# Side-chain replacements in an antibody Fv against diphthamide biosynthesis protein 3

The site on eukaryotic diphthamide biosynthesis protein 3 poses a mixed chemical problem. Cysteines, prolines and a glycine offer few polar side-chain handles, while aromatic residues and charges of both signs lie alongside. All structures and outcomes here come from a structure prediction model, not from measurement, and real binding may differ.

Target: MSTYDEIEIEDMTFEPENQMFTYPCPCGDRFQIYLDDMFEGEKVAVCPSCSLMIDVVFDKEDLAEYYEEAGIHPPEPIAAAA

Starting Fv: VH: QVQLQESGPGLVKPSETLSLTCTVSGGSISSGGQYWGWIRQPPGKGLEWIGSIVGSKMTSYNPSLKSRVTISVDTSKNQFSLKMNSMTAADTAVYYCARMDEIIISPPLLTTSVVFAYWGQGTLVTVSS VL: QSALTQPPSVSGAPGQRVAISCTGSSAILGDLNRLHWYQQLPRTAPKLLIYGLKRRASGVPDRFSGSQSGTSASLVITGLQPEDEADYFCQSIDPSIIMWVFGTGTKVTVL

Modelled complex:
């Protein structure tokens, strides 16, 4: 199943209160992906209204700042880049 | 206040390519998350969405036109453009550019959609030999 | 062919009430919160009139309102004025094919 596009994580909108990233969909709604799902390896954000998909481009190290912003801990410590 | 202005040729020969440009003033295209669209209206008839672009690269097109339409953005000139190949007499219409603004349709869950909030004044394109 | 159908014309005398229907498939009209209305005065660009089924755009008089009946939507103009003579279009999206759809249009004539 192919995705519509690739979007860098820094181009997504992070919502700390919902621990979720969003991005505008061509249908007028927004793609969604949860922070904890990304930590577990999920890279696909899905639009709830039209089911289009995008790949979110990130490394696991990128997630640390978002956990800090949301005021929560990741499921496991995130190592600094080796 | 955001304003949009279409520019391009008013006359196109059959089988040739239409190129239109929409110049945006009073706001920036490079501000992410806004949608930019093209709509046309044959004389005396209804409105037809041609296509739109969001985030300067995510395009969608009317399926009946998709094979011959390209929409692109030039952020350095604060413009977006329509290219439509293989024009015929049926393509004679007033062409509008528009900014499509996000609205919240399901608070508090923040389900959104977009509306055609700002329109250019339109430019007539006639396809004639 | 538009998937959103409107009557071609309606008319009324000044002060009267007119209503414009917008009908279509459940795929397009299943969520009327995505149903919007535009006014197009003669020889001008359309402008947003009603959005989200019932919400008036800025500067739109109270005599314009949106309503629903089942899966059908209506634009209602009460206290019809001569300046309301225009074309009116409903608009929604078919999310299954990502297609923005305008209704067939209705010409309102003030007698």
């Amino acid at each position: 199943m192919s995705t519509y596009d690739e979007i860098e994580i820094e181009d997504m909108t992070f919502e700390p209160e919902n621990q979720m990233f969003t991005y505008p969909c061509p249908c007028g709604d927004r793609f969604q992906i949860y922070l904890d799902d990304m930590f577990e390896g999920e890279k696909v954000a899905v639009c709830p209204s039209c089911s289009l998909m995008i790949d979110v481009v990130f490394d696991k190290e990128d997630l640390a700042e978002y956990y800090e912003e949301a005021g929560i801990h990741p499921p496991e410590p995130i190592a600094a880049a080796a | 206040q955001v304003q949009l202005q279409e520019s391009g040729p008013g006359l196109v020969k059959p089988s040739e390519t239409l190129s239109l440009t929409c110049t945006v003033s009073g706001g920036s295209i490079s501000s992410g998350g806004q949608y930019w669209g093209w709509i046309r209206q044959p004389p005396g008839k209804g409105l037809e969405w041609i296509g739109s672009i969001v985030g300067s690269k995510m395009t969608s097109y009317n399926p009946s036109l998709k094979s011959r339409v390209t929409i692109s953005v030039d952020t350095s000139k604060n413009q977006f453009s329509l290219k439509m190949n293989s024009m015929t007499a049926a393509d004679t219409a007033v062409y509008y550019c528009a900014r499509m603004d996000e609205i919240i349709i399901s608070p508090p869950l923040l389900t959104t959609s977009v509306v055609f909030a700002y329109w250019g004044q339109g430019t007539l394109v006639t396809v004639s030999s | 062919q538009s998937a959103l159908t409107q009557p071609p014309s309606v008319s009324g005398a000044p002060g009267q009430r007119v209503a414009i229907s917008c009908t279509g498939s459940s795929a397009i009209l299943g969520d009327l919160n995505r149903l919007h209305w535009y006014q197009q005065l003669p020889r001008t660009a359309p402008k947003l009139l009603i959005y989200g089924l019932k919400r008036r755009a800025s500067g739109v008089p109270d005599r314009f309102s949106g309503s629903q009946s089942g899966t059908s939507a209506s634009l209602v103009i009460t206290g019809l004025q001569p300046e309301d003579e225009a074309d009116y279009f409903c608009q929604s999206i078919d999310p299954s094919i990502i297609m923005w759809v305008f209704g067939t249009g209705t010409k309102v004539t003030v007698l």

Numbering runs sequentially along each chain. Antibody residues are marked heavy or light, and unmarked residues belong to the target. Each mutant is compared with the parent sequence, the best design up to that point.

## Mutant 1

Heavy Tyr35Asn replaces a CDR-H1 ring that lies against Pro24, Cys25, Pro26 and Gly28 and hydrogen-bonds to the Cys25 backbone. Heavy Gly55Arg alters a CDR-H2 residue grazing Tyr23. The mutant is predicted to bind more weakly. Heavy Asn35 holds no steady contact, while heavy Arg55 reaches Tyr23, Pro24 and the Asp11 backbone but approaches Arg30. Lost packing and charge repulsion may both contribute.

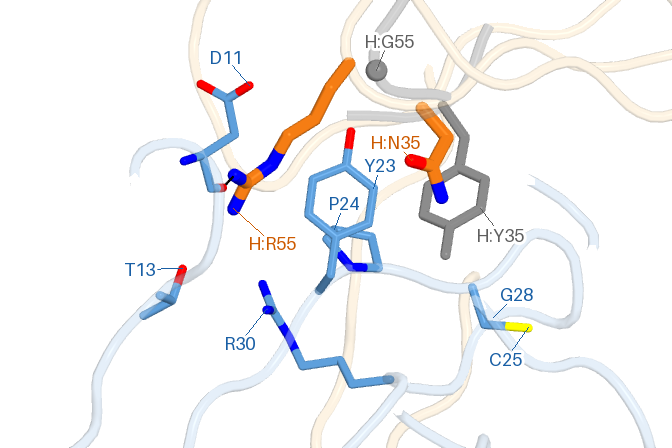
Heavy Tyr35Asn and Gly55Arg near Tyr23, Pro24, Cys25 and Arg30, with old side chains gray, new ones orange and target residues blue. Here and below, any dashes link polar atoms that lie close in one sampled model; the text follows the consensus of the predictions, so the two can differ.

## Mutant 2

Heavy Tyr35Phe removes the hydroxyl from the same ring, and light Ile98Thr shrinks a CDR-L3 residue touching Pro26, Cys27, Cys50 and Leu52. Predicted binding is weaker. Heavy Phe35 keeps the packing without the hydrogen bond, and light Thr98 loses Cys50 and Leu52. Either loss could be responsible.

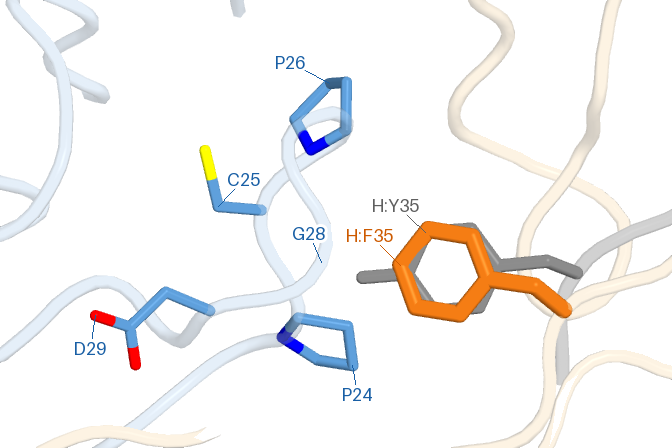
Heavy Tyr35Phe beside Pro24, Cys25, Pro26 and Gly28.

## Mutant 3

Heavy Met58Val shortens a CDR-H2 side chain among Tyr4, Tyr23, Pro26 and Phe31, while heavy Glu102Trp replaces the CDR-H3 salt-bridge partner of Arg30. This pair is predicted to bind more weakly. Heavy Val58 misses Tyr23 and Phe31. Heavy Trp102 rests against Arg30 and bonds to the Gly28 backbone, apparently too little to offset the lost packing and charge pairing.

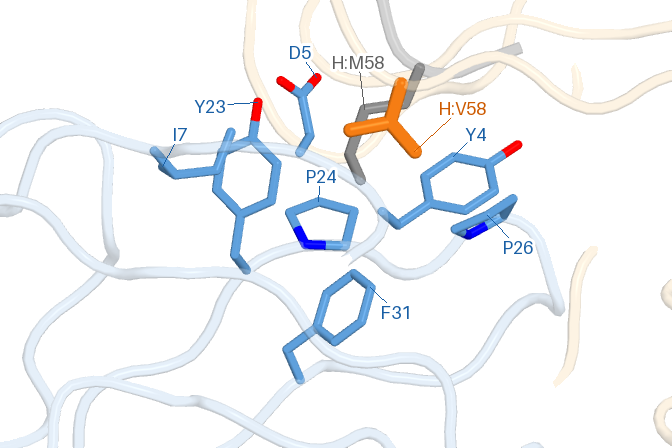
Heavy Met58Val among Tyr4, Tyr23, Pro26 and Phe31.

## Mutant 4

Light Trp100Tyr changes a CDR-L3 ring lying against Cys27 and Gly28. The mutant is predicted to bind more tightly and becomes the parent sequence. Light Tyr100 hydrogen-bonds to the backbone of Pro26, Cys27 and Gly28, probably supplying polar partners this stretch lacked. Light Arg34 also gains a salt bridge with Asp29, and light Pro95 meets Cys50.

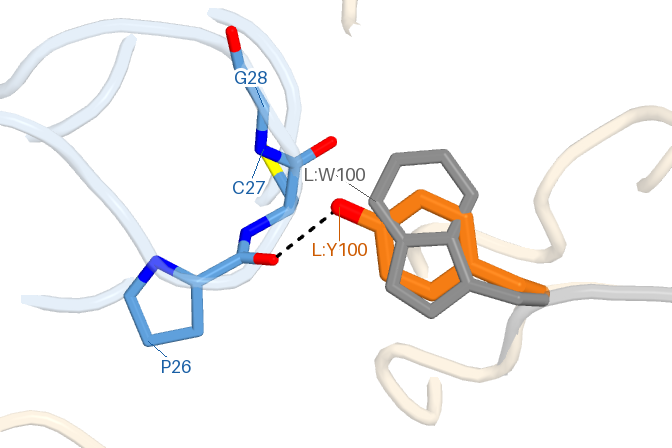
Light Trp100Tyr beside Pro26, Cys27 and Gly28.

## Mutant 5

Heavy Met58Trp enlarges the residue that now touches Tyr4, Ile7, Tyr23, Pro26 and Phe31. Predicted binding is about the same, and the parent sequence stays. The indole adds Ile54 and a hydrogen bond to Asp5, but heavy Val54 loses Pro24 and heavy Thr59 loses its bond to Tyr4. Gains and losses may cancel.

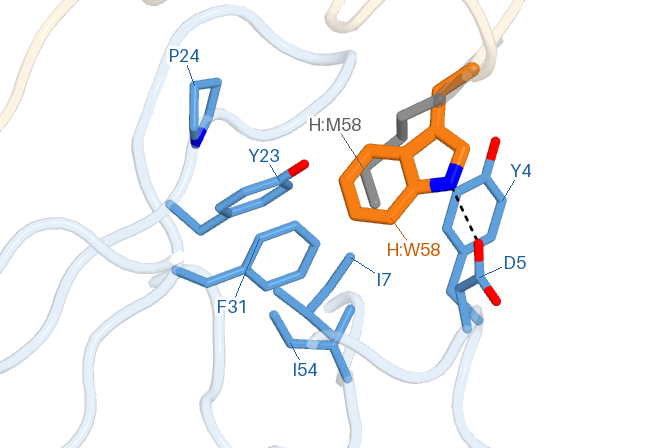
Heavy Met58Trp among Tyr4, Asp5, Tyr23, Phe31 and Ile54.

## Mutant 6

Heavy Leu110Val trims a CDR-H3 residue brushing Asn18. Light Arg34Gly removes the CDR-L1 side chain that pairs with Asp29 and hydrogen-bonds to Ser49. The mutant is predicted to bind far more weakly. Heavy Val110 only skims Gln32, and light Gly34 has no stable contact, making the lost arginine the likelier cause.

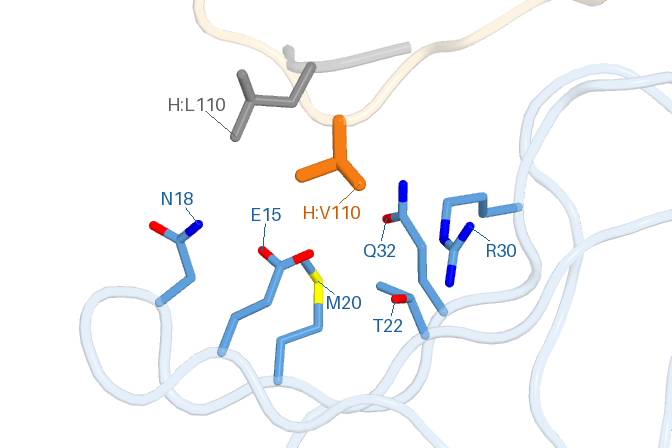
Heavy Leu110Val near Asn18, Met20 and Gln32.

## Mutant 7

Heavy Ser113Lys alters a CDR-H3 residue now just grazing Gly28, and light Ile98Arg puts a charge at the contact with Pro26, Cys27, Cys50 and Leu52. Much weaker binding is predicted. Heavy Lys113 makes only glancing contacts, light Arg98 loses Pro26, and light Arg34 releases Asp29 and Ser49. Added positive charge may suit this largely nonpolar patch poorly.

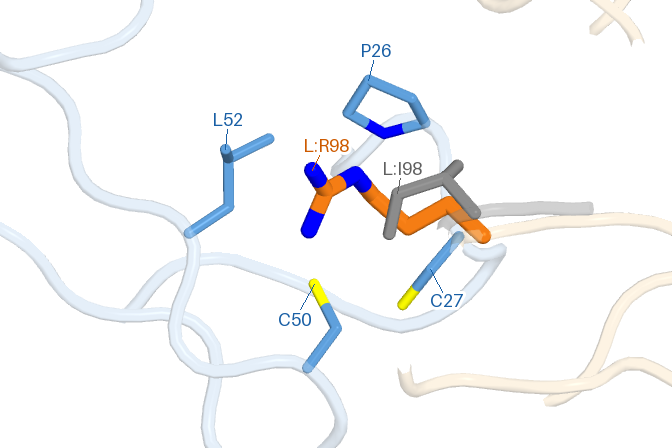
Light Ile98Arg beside Pro26, Cys27, Cys50 and Leu52.

## Mutant 8

Heavy Thr59Met changes a CDR-H2 residue whose backbone bonds to Tyr4, and heavy Val114Ala trims a CDR-H3 contact with Gly28. Predicted binding is essentially unchanged, and neither is kept. The backbone bond survives, as it needs no particular side chain. Heavy Ala114 scarcely reaches Gly28, suggesting that this contact contributes little.

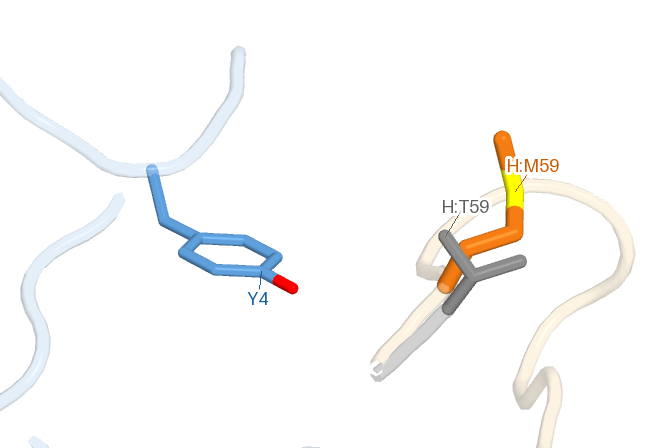
Heavy Thr59Met beside Tyr4.

## Mutant 9

Heavy Val114Ala recurs with light Tyr100Arg, which replaces the ring bonded to the backbone from Pro26 to Gly28. The combination is predicted to bind more weakly. Light Arg100 retains bonds to Pro26 and Cys27 but loses the Gly28 bond and Cys27 packing, and the Asp29 salt bridge disappears. Since the alanine was tolerated in mutant 8, the new arginine is probably responsible.

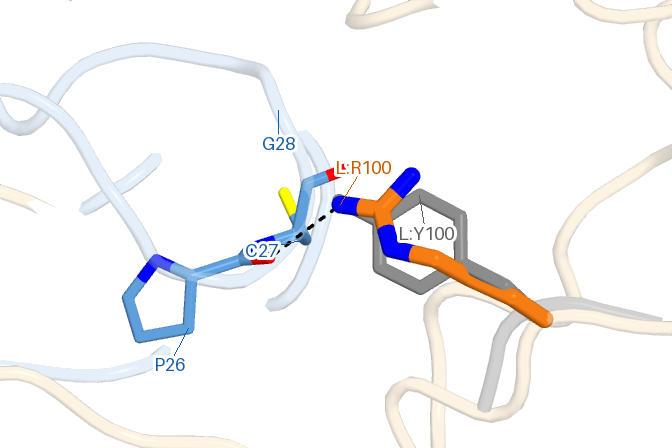
Light Tyr100Arg beside Pro26, Cys27 and Gly28.

## Mutant 10

Heavy Thr59Gly removes the side chain beside Tyr4. Heavy Thr112Tyr replaces a CDR-H3 residue that bonds to the Gly28 backbone and, through its own backbone, to Asp29. The mutant is predicted to bind about as tightly and is not retained. Both bonds made by the antibody backbone persist, and heavy Tyr112 packing against Asp29 and Arg30 may offset the lost Gly28 bond.

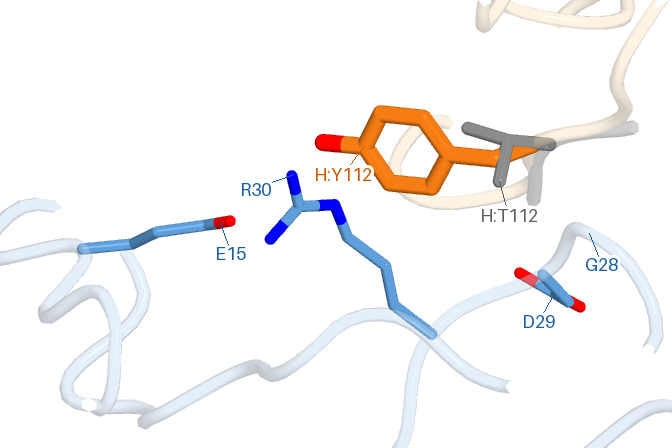
Heavy Thr112Tyr near Gly28, Asp29 and Arg30.

## Mutant 11

Heavy Thr112Arg replaces the same partner of Gly28 and Asp29, while light Ile98Met unbranches the residue touching Pro26, Cys27, Cys50 and Leu52. The prediction is weaker binding. Light Met98 keeps those contacts, although light Tyr100 loses Cys27. Heavy Arg112 forfeits the threonine's hydrogen bonds and sits close to Arg30, so repulsion is a plausible contributor.

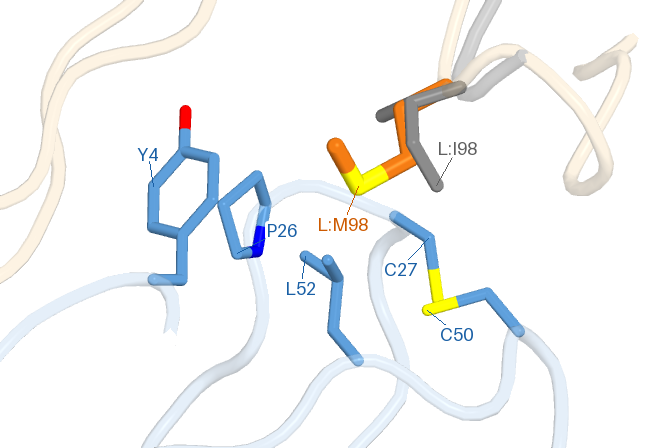
Light Ile98Met among Tyr4, Pro26, Cys27, Cys50 and Leu52.

## Mutant 12

Light Arg34Glu reverses the charge facing Asp29 and Ser49, alongside light Ile98Met at the same nonpolar patch. This mutant is predicted to bind far more weakly. The complex cannot be modelled with confidence, so its contacts are unknown. Repulsion between the glutamate and Asp29 is a possible reason.

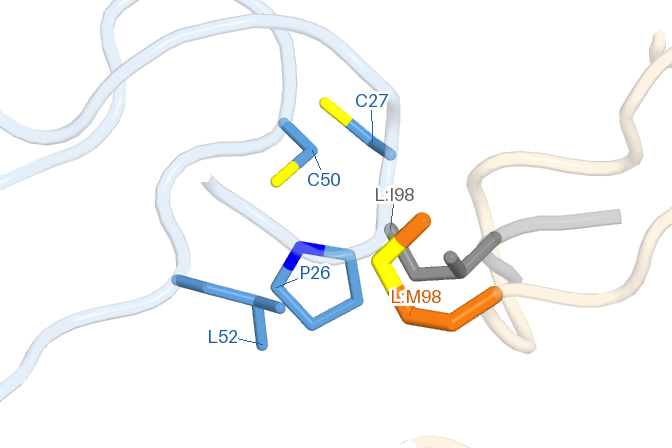
Light Ile98Met near Pro26, Cys27, Cys50 and Leu52.

## Mutant 13

Heavy Thr59Arg again varies the backbone partner of Tyr4, and heavy Leu110Thr changes the residue brushing Asn18. Predicted binding holds about level, leaving the parent sequence in place. The Tyr4 bond remains, and heavy Thr110 settles against Met20. Neither side chain appears to bear much of the interface.

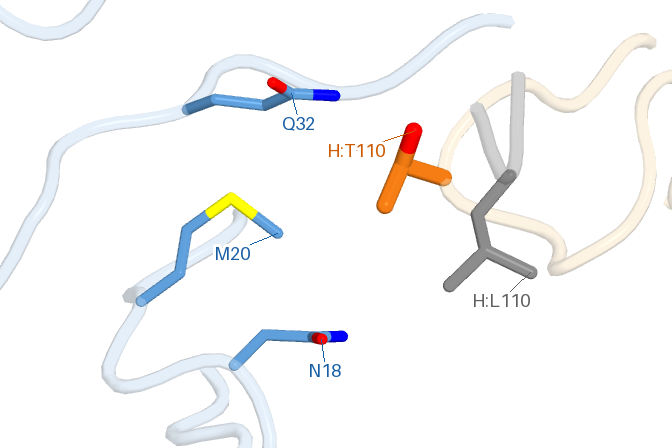
Heavy Leu110Thr near Asn18, Met20 and Gln32.

## Mutant 14

Heavy Ser113Asp adds negative charge where the serine grazes Gly28, and light Pro95Leu replaces a CDR-L3 residue touching Cys50. The mutant is predicted to bind far more tightly, and both replacements enter the parent sequence. Light Leu95 lies against Cys27, heavy Asp113 only brushes Cys27 and Gly28, and light Arg34 loses its salt bridge. Leucine may cover the cysteines better, but the contacts do not explain so large a gain or separate the replacements.

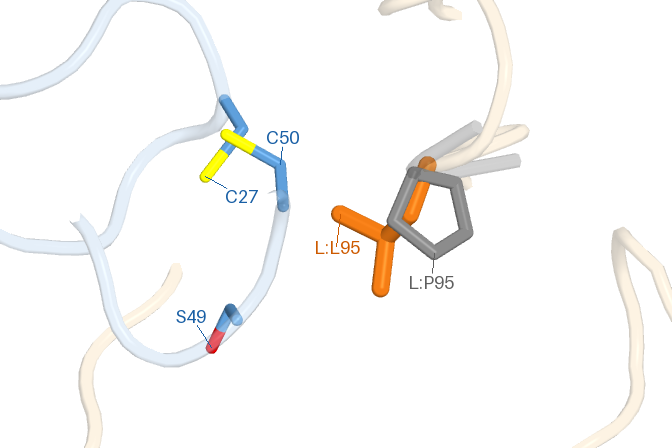
Light Pro95Leu beside Cys27, Ser49 and Cys50.

## Mutant 15

Heavy Gly55Asn adds a side chain next to Tyr23. Heavy Met58Leu changes the residue touching Tyr4, Asp5, Ile7, Tyr23, Pro26 and Phe31. Tighter binding is predicted, and both are carried forward. Heavy Asn55 lies against Tyr23 and Pro24 without bringing positive charge toward Arg30, while heavy Leu58 keeps all but Ile7. Either added packing or a less flexible side chain could help.

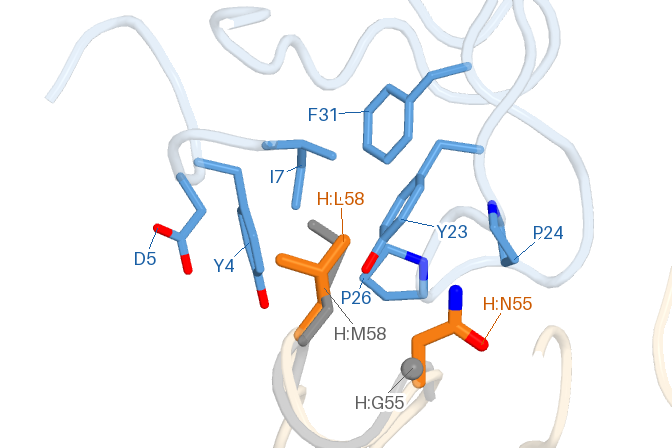
Heavy Met58Leu and Gly55Asn among Tyr4, Tyr23, Pro24, Pro26 and Phe31.

## Mutant 16

Heavy Val54Leu enlarges a CDR-H2 contact with Pro24, and light Tyr100Leu replaces the ring bonded to the backbone from Pro26 to Gly28. The pair is predicted to bind much more weakly. Light Leu100 has no steady contact. Heavy Leu54 extends to Cys25 and Pro26, which heavy Tyr35 loses, so crowding may compound the missing hydrogen bonds.

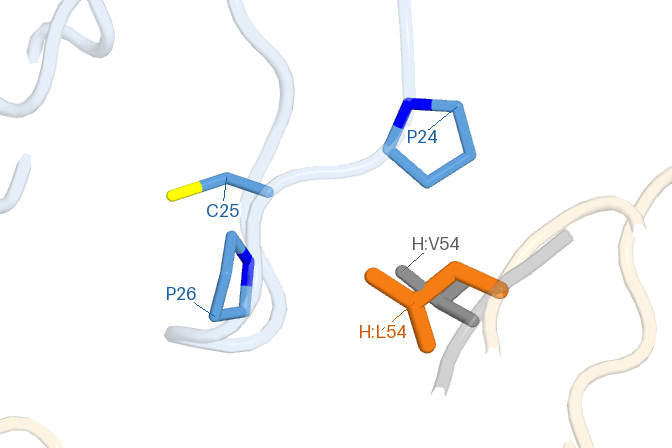
Heavy Val54Leu beside Pro24, Cys25 and Pro26.

## What the predictions favor

The best design is mutant 15, carrying heavy Gly55Asn, Met58Leu and Ser113Asp with light Pro95Leu and Trp100Tyr. Its interface is modelled confidently, and it is predicted to bind far more tightly than the starting Fv.

Final Fv: VH: QVQLQESGPGLVKPSETLSLTCTVSGGSISSGGQYWGWIRQPPGKGLEWIGSIVNSKLTSYNPSLKSRVTISVDTSKNQFSLKMNSMTAADTAVYYCARMDEIIISPPLLTTDVVFAYWGQGTLVTVSS VL: QSALTQPPSVSGAPGQRVAISCTGSSAILGDLNRLHWYQQLPRTAPKLLIYGLKRRASGVPDRFSGSQSGTSASLVITGLQPEDEADYFCQSIDLSIIMYVFGTGTKVTVL

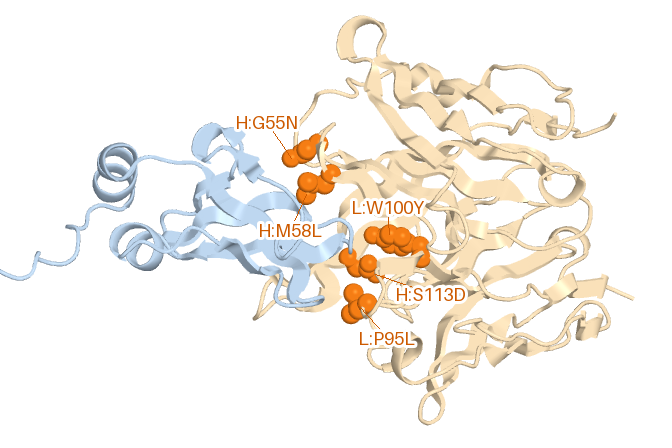
The final complex, with the target pale blue, the antibody pale orange and side chains differing from the start as orange spheres.

The predictions favor tyrosines at heavy 35 and light 100, which both cover and hydrogen-bond to the stretch from Pro24 to Gly28. They favor nonpolar side chains around it: light Leu95 and Ile98 by the cysteines, and heavy Leu58, long enough to reach Tyr23 and Phe31. At the edges, heavy Lys57 pairs with Asp5, heavy Glu102 with Arg30, and light Arg34 bonds to Ser49. Heavy Asn55 and Asp113 belong to favored pairs, with their individual shares unresolved, while heavy 59, 110 and 114 appear tolerant.

Although mostly inferred from paired replacements, the changes to avoid are losing either tyrosine, shortening heavy 58 to valine, removing or reversing the charge at light 34, and adding positive charge near Arg30 or the cysteines.